# Side-chain replacements in a minibinder against oxalocrotonate tautomerase

The target was an oxalocrotonate tautomerase from Mycenaceae, possibly one domain of a larger protein. Its site combined several loops, a short stretch of strand and neighbouring helices, and the binder was a helical protein of 89 residues.

Target sequence: MPLHRFFVPTGLYTPEDKTAIAEAVTKLYSNPPISLPPSYVVVLFIELEKGNFFSGGKAIDGMARITIEHTARNFAPDDAARKRSFMDRYEKVIAPFTKNRGINWEVTVVDTDVSSLELSSKISLIVGLNRSFSGT

Starting binder: SNYSPDDIEAMKLVAKIVLSKDLKEKSKLAKKLIKTLEKLKKKVIEKGEKPNKDIGFYGLIVLVLNEGFLTPEEREKLYALADFFSYLH

A model of the two together, with the target as the first chain:
Amino acid sequence: MPLHRFFVPTGLYTPEDKTAIAEAVTKLYSNPPISLPPSYVVVLFIELEKGNFFSGGKAIDGMARITIEHTARNFAPDDAARKRSFMDRYEKVIAPFTKNRGINWEVTVVDTDVSSLELSSKISLIVGLNRSFSGT
Amino acid sequence: SNYSPDDIEAMKLVAKIVLSKDLKEKSKLAKKLIKTLEKLKKKVIEKGEKPNKDIGFYGLIVLVLNEGFLTPEEREKLYALADFFSYLH
């Protein structure tokens, strides 16, 4: 289930902004070709009081720090290009609420990676299954 | 016990694709795989019937994507299916 966390100073976004952001982010996954049911997308706003948000050792009030959690998406042959394409689409989606408002913003995608050992174990299982069926 | 017949068919198709040495066979099996995965996706959307997360369809689809024989259209379909199944959990 995609999880988006918006770490923002209190008052950076109105309730209307939060609704619009949550809807736009959800459509990134629910639109074709992915067509994920919207209920699988979770968007959280974590509001921080003045003096609780620092950059460069200084308190700030004009920044949005965004983290995105996805299930493991590594080992694809063009994984870097796919990550860049996602980031480009995401930046366009949130631009009305970040770039276009002159807000300082940063996004990090955290993939819950399947280790190369787990992928190797799945390959071994697949080979075992095929040998069992080939023996007929 | 918690694998549907379509779950098992998709797993078998991935295994056959990976082990085949015949590009015509790989291409035919990939078309069947896409149809089977689209059927599984439809069950999620219409009935809420999620595959067992232990199958790990994202990882299985990546093995097929790494094969390098797919058309651009087939690659885009499989990437969208991989994204769909990865985002369910």

All structures and binding changes described here are computational predictions, not experimental observations. Each trial altered the best binder so far, called the reference, and was compared with it.

## The fourth helix and its neighbours

Trial 1 introduced Asn66Ser + Leu88Lys. The binder's Asn66 had hydrogen-bonded to the backbone of target Phe75 and touched Pro77, while its Leu88 lay against target Tyr40. Predicted affinity was much lower, and no reliable pose emerged. Shortening a hydrogen-bonding side chain or charging a nonpolar contact could each have been responsible.

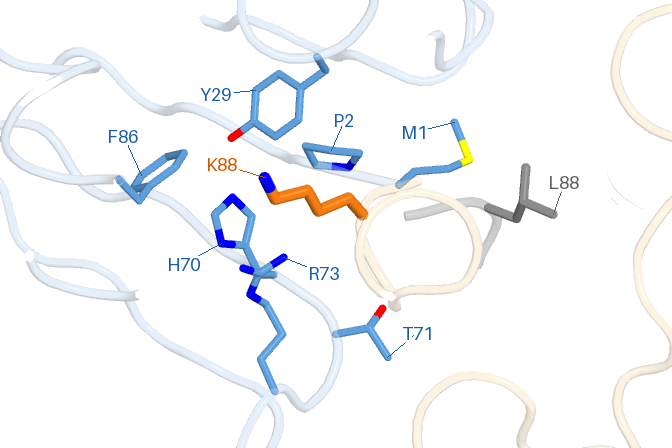
Leu88Lys, overlaid on the reference pose near target Met1, Tyr29 and His70, with the old side chain gray, the new one orange and target residues blue. In every panel, a dashed line is a polar contact in that particular model; the text counts only contacts that most of the models share.

Trial 2 combined Leu60Met + Asp83Ser. Leu60 had contacted target Ile126, and Asp83 had touched target Ile34 and formed a salt bridge with Arg73. The variant was expected to be a far weaker binder and could not be placed with confidence. Serine cannot form a salt bridge, a plausible but unproven cause.

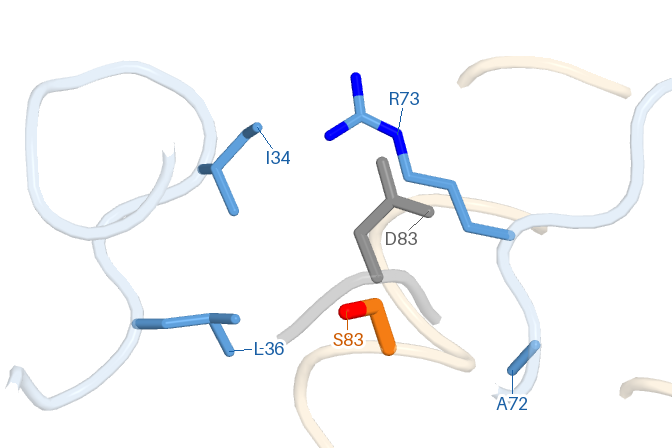
Asp83Ser beside target Ile34 and Arg73.

In trial 3, Gly56Glu + Tyr79Lys replaced a glycine that grazed target Lys122 and a tyrosine that rested on target Ala76, Asp78 and Arg82, hydrogen-bonding to Asp78. Predicted affinity was far lower, with the pose left uncertain. Lysine may have been repelled by Arg82, or glutamate may have strained the binder's loop.

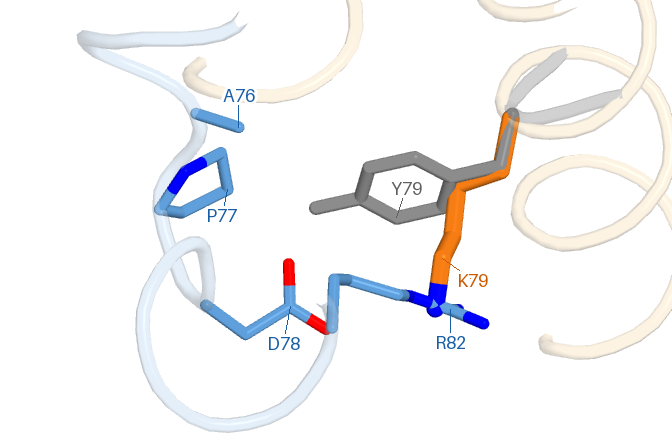
Tyr79Lys, overlaid on the reference pose near target Ala76, Asp78 and Arg82.

Trial 4 made Met11Ile + Leu88Ile, at positions that had contacted target Leu129 and Tyr40, respectively. This design was expected to be a much stronger binder and became the reference. Ile11 had no persistent contact, and Ile88 only brushed target Met1, Leu36 and Tyr40. Elsewhere, binder Ile45 reached target Pro37 and binder His89 formed a backbone hydrogen bond to target Thr71, while other contacts disappeared. The new side chains' own contacts did not explain the gain.

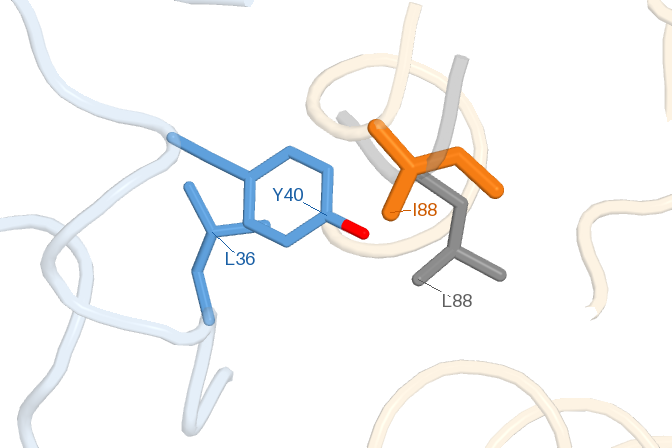
Leu88Ile beside target Leu36 and Tyr40.

## Contacts with the target's loops

Trial 5 tested Lys12Tyr + Val62Tyr. In the reference, Lys12 had no lasting target contact and Val62 only skimmed target Asp78. Predicted affinity was higher, and both replacements were kept. Tyr12 remained unengaged, but Tyr62 lay across target Ala76, Pro77 and Asp79 and hydrogen-bonded to Asp79. A ring with a polar tip probably suited this partly nonpolar, partly acidic loop, although it was not tested alone.

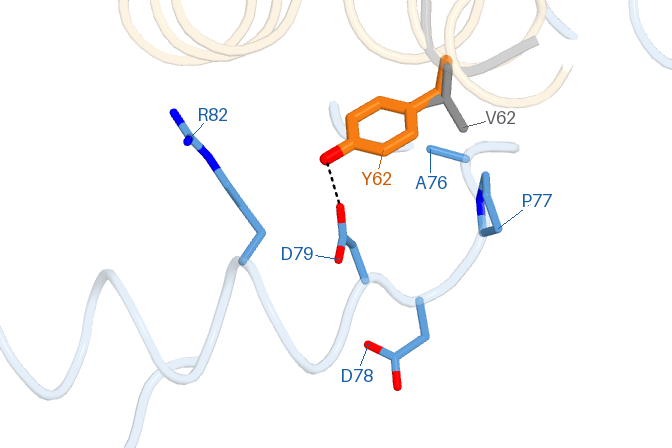
Val62Tyr beside target Ala76, Pro77 and Asp79.

Trial 6 paired Glu76Leu + Ala80Gly. Glu76 had made slight contact with target Arg82, and Ala80 had sat against target Pro33. A far weaker binder was predicted, without a dependable pose. The pair removed a complementary charge and a packing methyl group, and glycine may also have loosened the helix.

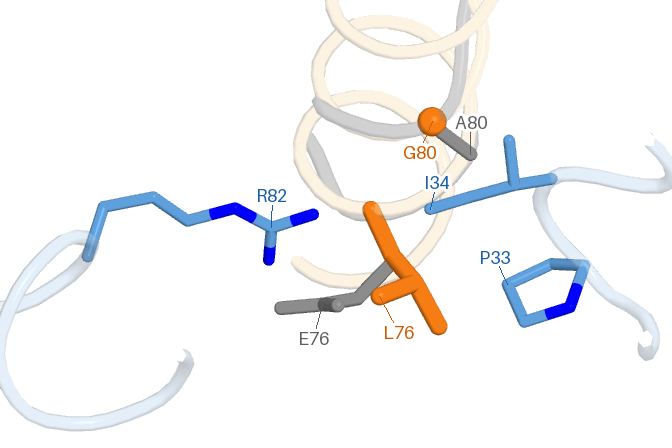
Glu76Leu + Ala80Gly, overlaid on the reference pose near target Pro33, Ile34 and Arg82.

Trial 7 brought in Tyr58Asp + Ser86Glu. Both original residues had hydrogen-bonded to target Arg73; Tyr58 also lay against Arg73 and Ala76, and Ser86 bonded to the backbone of target Thr71. Predicted affinity was much lower. Asp58 bonded to target Asn74 instead. Glu86 formed a salt bridge with Arg73 but approached the like-charged target Asp111, and binder Asp83 lost its own bridge to Arg73. The added acids apparently disrupted an existing network.

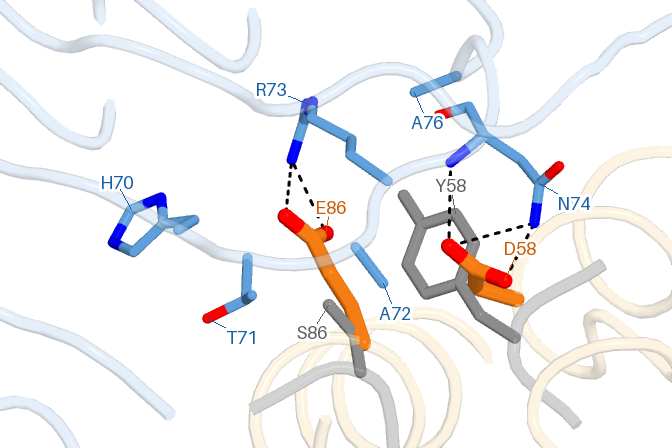
Tyr58Asp + Ser86Glu near target Thr71, Arg73 and Asn74.

In trial 8, Glu76Arg + Ile88Phe altered the light contact with target Arg82 and the packing against target Tyr40. The design was expected to bind far more weakly, and its placement was unresolved. Repulsion between arginines or crowding by the larger ring might account for this.

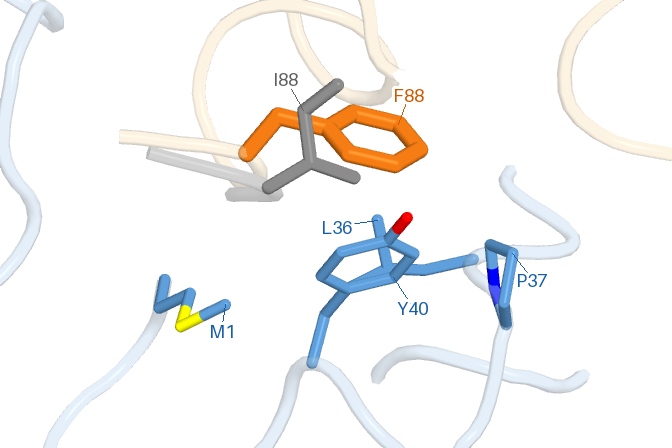
Ile88Phe near target Leu36, Pro37 and Tyr40.

## The nonpolar patches

Trial 9 made Leu63Phe + Ala80Ile. Leu63 had touched target Ile123 and Val127, and Ala80 target Pro33. Predicted affinity was higher, making this the new reference. Phe63 kept both contacts and added target Ser124, while Ile80 spanned target Pro33 and Ile34. Binder Val18 also gained a backbone hydrogen bond to target Asn130, and binder Glu76 a salt bridge with target Arg82. The larger side chains probably covered both patches more fully, though their shares could not be separated.

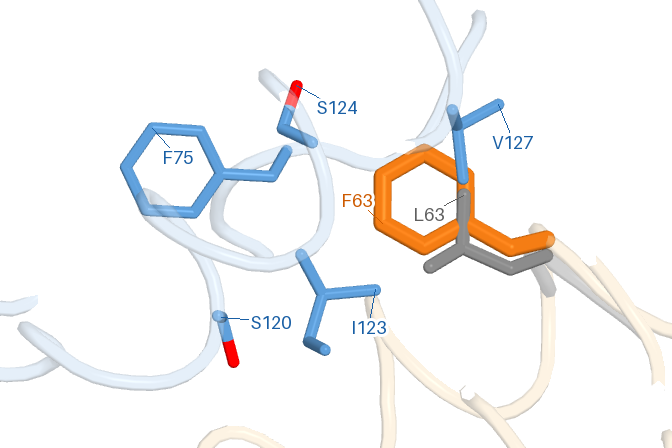
Leu63Phe beside target Ile123, Ser124 and Val127.

Trial 10 introduced Val14His + Ile80Glu, where Val14 had grazed target Ile123 and Ile80 had covered target Pro33 and Ile34. The result was a much lower predicted affinity. His14 found no steady partner, and the binder's first helix lost contacts with target Leu119, Ile126 and Val127. Glu80 retained both neighbours, but its charge probably suited them poorly.

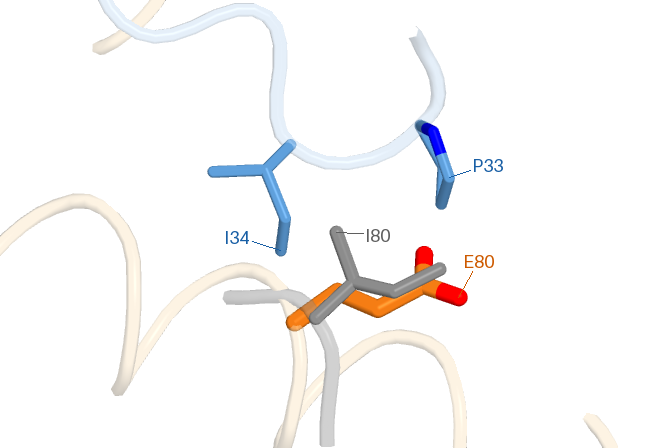
Ile80Glu beside target Pro33 and Ile34.

Trial 11, Tyr62Val + Phe63Leu, restored the starting residues in place of the rings lying on target Ala76, Pro77 and Asp79 and on target Ile123, Ser124 and Val127. It was expected to give a far weaker binder. Neither smaller residue held a contact, and the binder shifted, suggesting that the rings together had anchored its third helix.

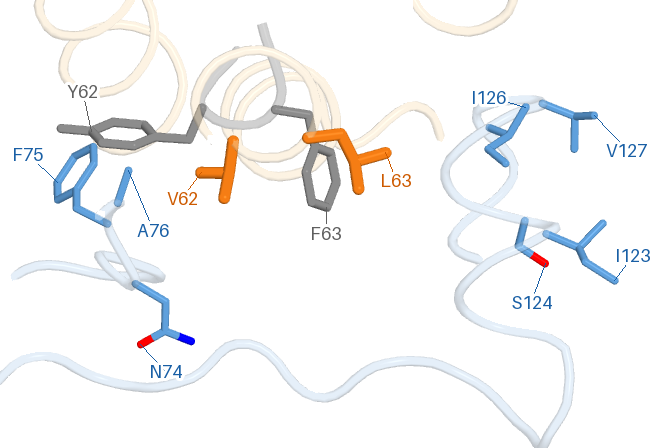
Tyr62Val + Phe63Leu near target Ala76, Ile123 and Val127.

Trial 12 tested Phe57Leu + Ile80Ala. Phe57 had brushed target Ser120, while Ile80 lay on target Pro33 and Ile34. Predicted affinity was lower. Leu57 made no stable contact and Ala80 still touched both neighbours, but binder Gly56 lost its backbone bond to target Ser120 and binder Phe63 left target Val127. The smaller side chains may have seated the binder less snugly.

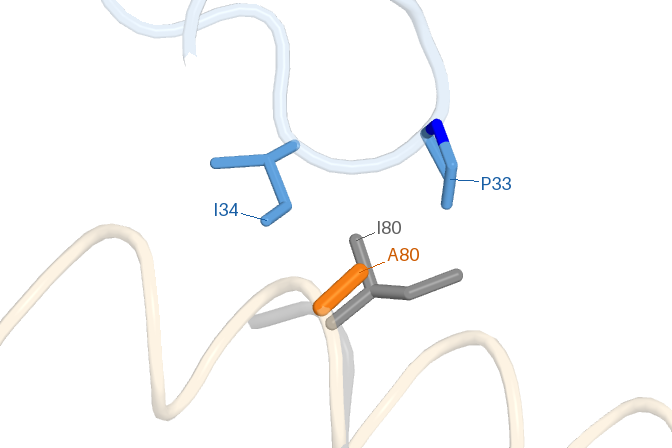
Ile80Ala beside target Pro33 and Ile34.

In trial 13, Phe63His + Ile88Lys changed the residues resting on target Ile123, Ser124 and Val127 and on target Tyr40. A much weaker binder was expected, and no trustworthy pose was obtained. Both replacements offered polar groups to largely nonpolar surfaces, a likely mismatch.

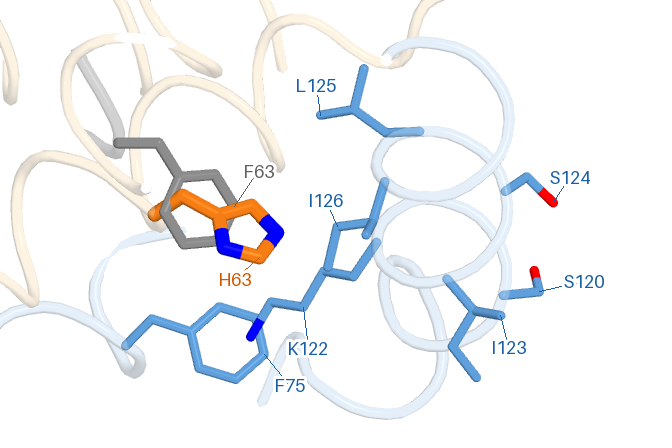
Phe63His near target Ser120, Ile123 and Ser124.

## Along the third helix

Trial 14 combined Tyr58Asp + Phe63Glu, exchanging the ring on target Arg73 and Ala76 and the ring on target Ile123, Ser124 and Val127. Predicted affinity was far lower. The binder moved, Asp58 touched Arg73 without the former hydrogen bond, and Glu63 had no consistent partner. The acids seemed unable to replace the rings' broad packing surfaces.

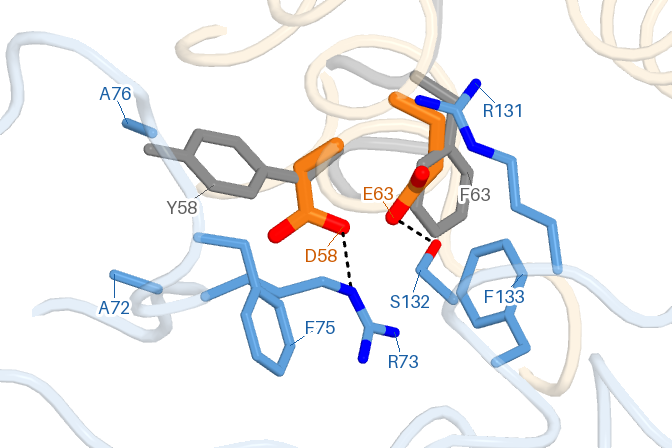
Tyr58Asp + Phe63Glu with target Arg73, Ala76 and Phe133.

Trial 15 made Asp54Gln + Gly59Phe. Asp54 had lightly touched target Ser116 through Leu119, and Gly59 target Asn74 through Ala76. This variant was expected to be a much weaker binder. Gln54 grazed target Lys122 and Phe59 packed against target Leu119 and Lys122, but the pose changed and first-helix contacts were lost. The ring probably did not fit where glycine had allowed a close approach.

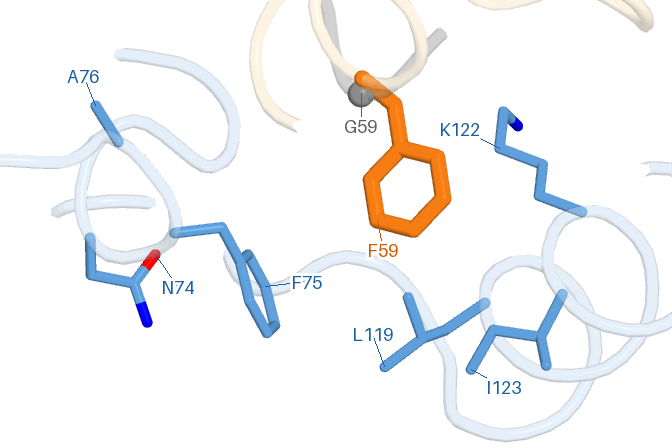
Gly59Phe near target Phe75, Leu119 and Lys122.

Trial 16 introduced Tyr58Asp + Leu65Ile. Tyr58 had bonded to target Arg73 and packed on it and Ala76, whereas Leu65 had no regular contact. Predicted affinity was much lower. Asp58 only skimmed target Ala72 and Leu117, Ile65 stayed unengaged, and binder Tyr62 lost its hold on target Asp79. Because the change at position 65 was conservative, losing Tyr58 was the likelier cause.

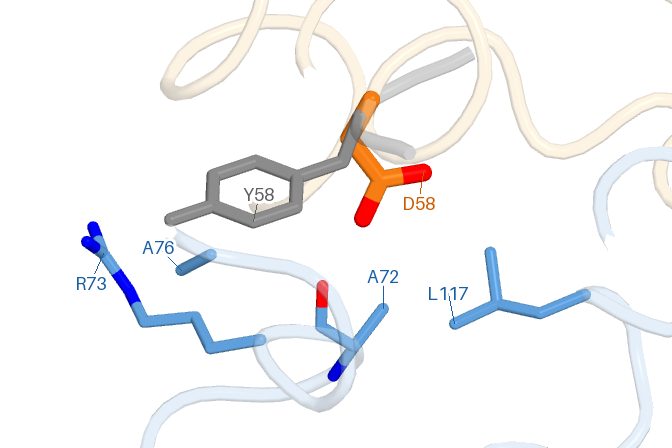
Tyr58Asp near target Ala72, Arg73 and Leu117.

## The interface as a whole

The best design came from trial 9 and carried Met11Ile + Lys12Tyr + Val62Tyr + Leu63Phe + Ala80Ile + Leu88Ile. Its interface was modelled confidently, and its predicted affinity was far higher than that of the starting binder.

Final binder: SNYSPDDIEAIYLVAKIVLSKDLKEKSKLAKKLIKTLEKLKKKVIEKGEKPNKDIGFYGLIYFVLNEGFLTPEEREKLYILADFFSYIH

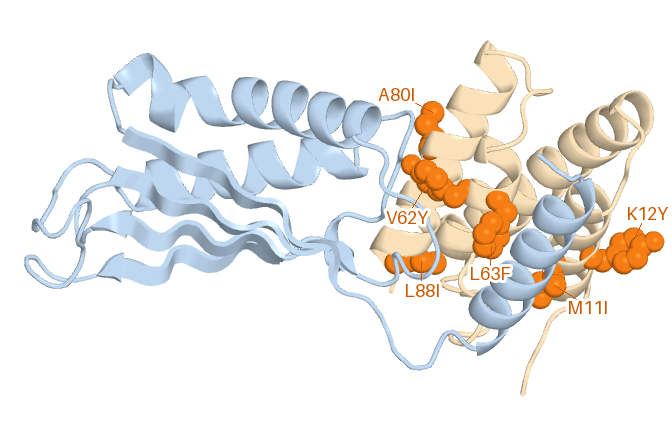
The final complex, with the target pale blue, the binder pale orange and side chains that differ from the start as orange spheres.

Since replacements came in pairs, preferences at single positions remained inferences. The predictions favored aromatic residues on the binder's third helix: Tyr58 against target Arg73, Tyr62 reaching target Asp79, and Phe63 on target Ile123 and Val127. On the fourth helix they favored aliphatic side chains, with Ile80 on target Pro33 and Ile34 and Ile88 on target Tyr40. Binder Phe84 and Tyr87, never varied, packed around target Leu36.

The favored polar residues had specific partners: binder Glu76 paired with target Arg82, and binder Asp83 and Ser86 with target Arg73. The predictions argued against extra acids at binder positions 58 and 86, polar or charged side chains at 63, 80 and 88, and bulk at 59.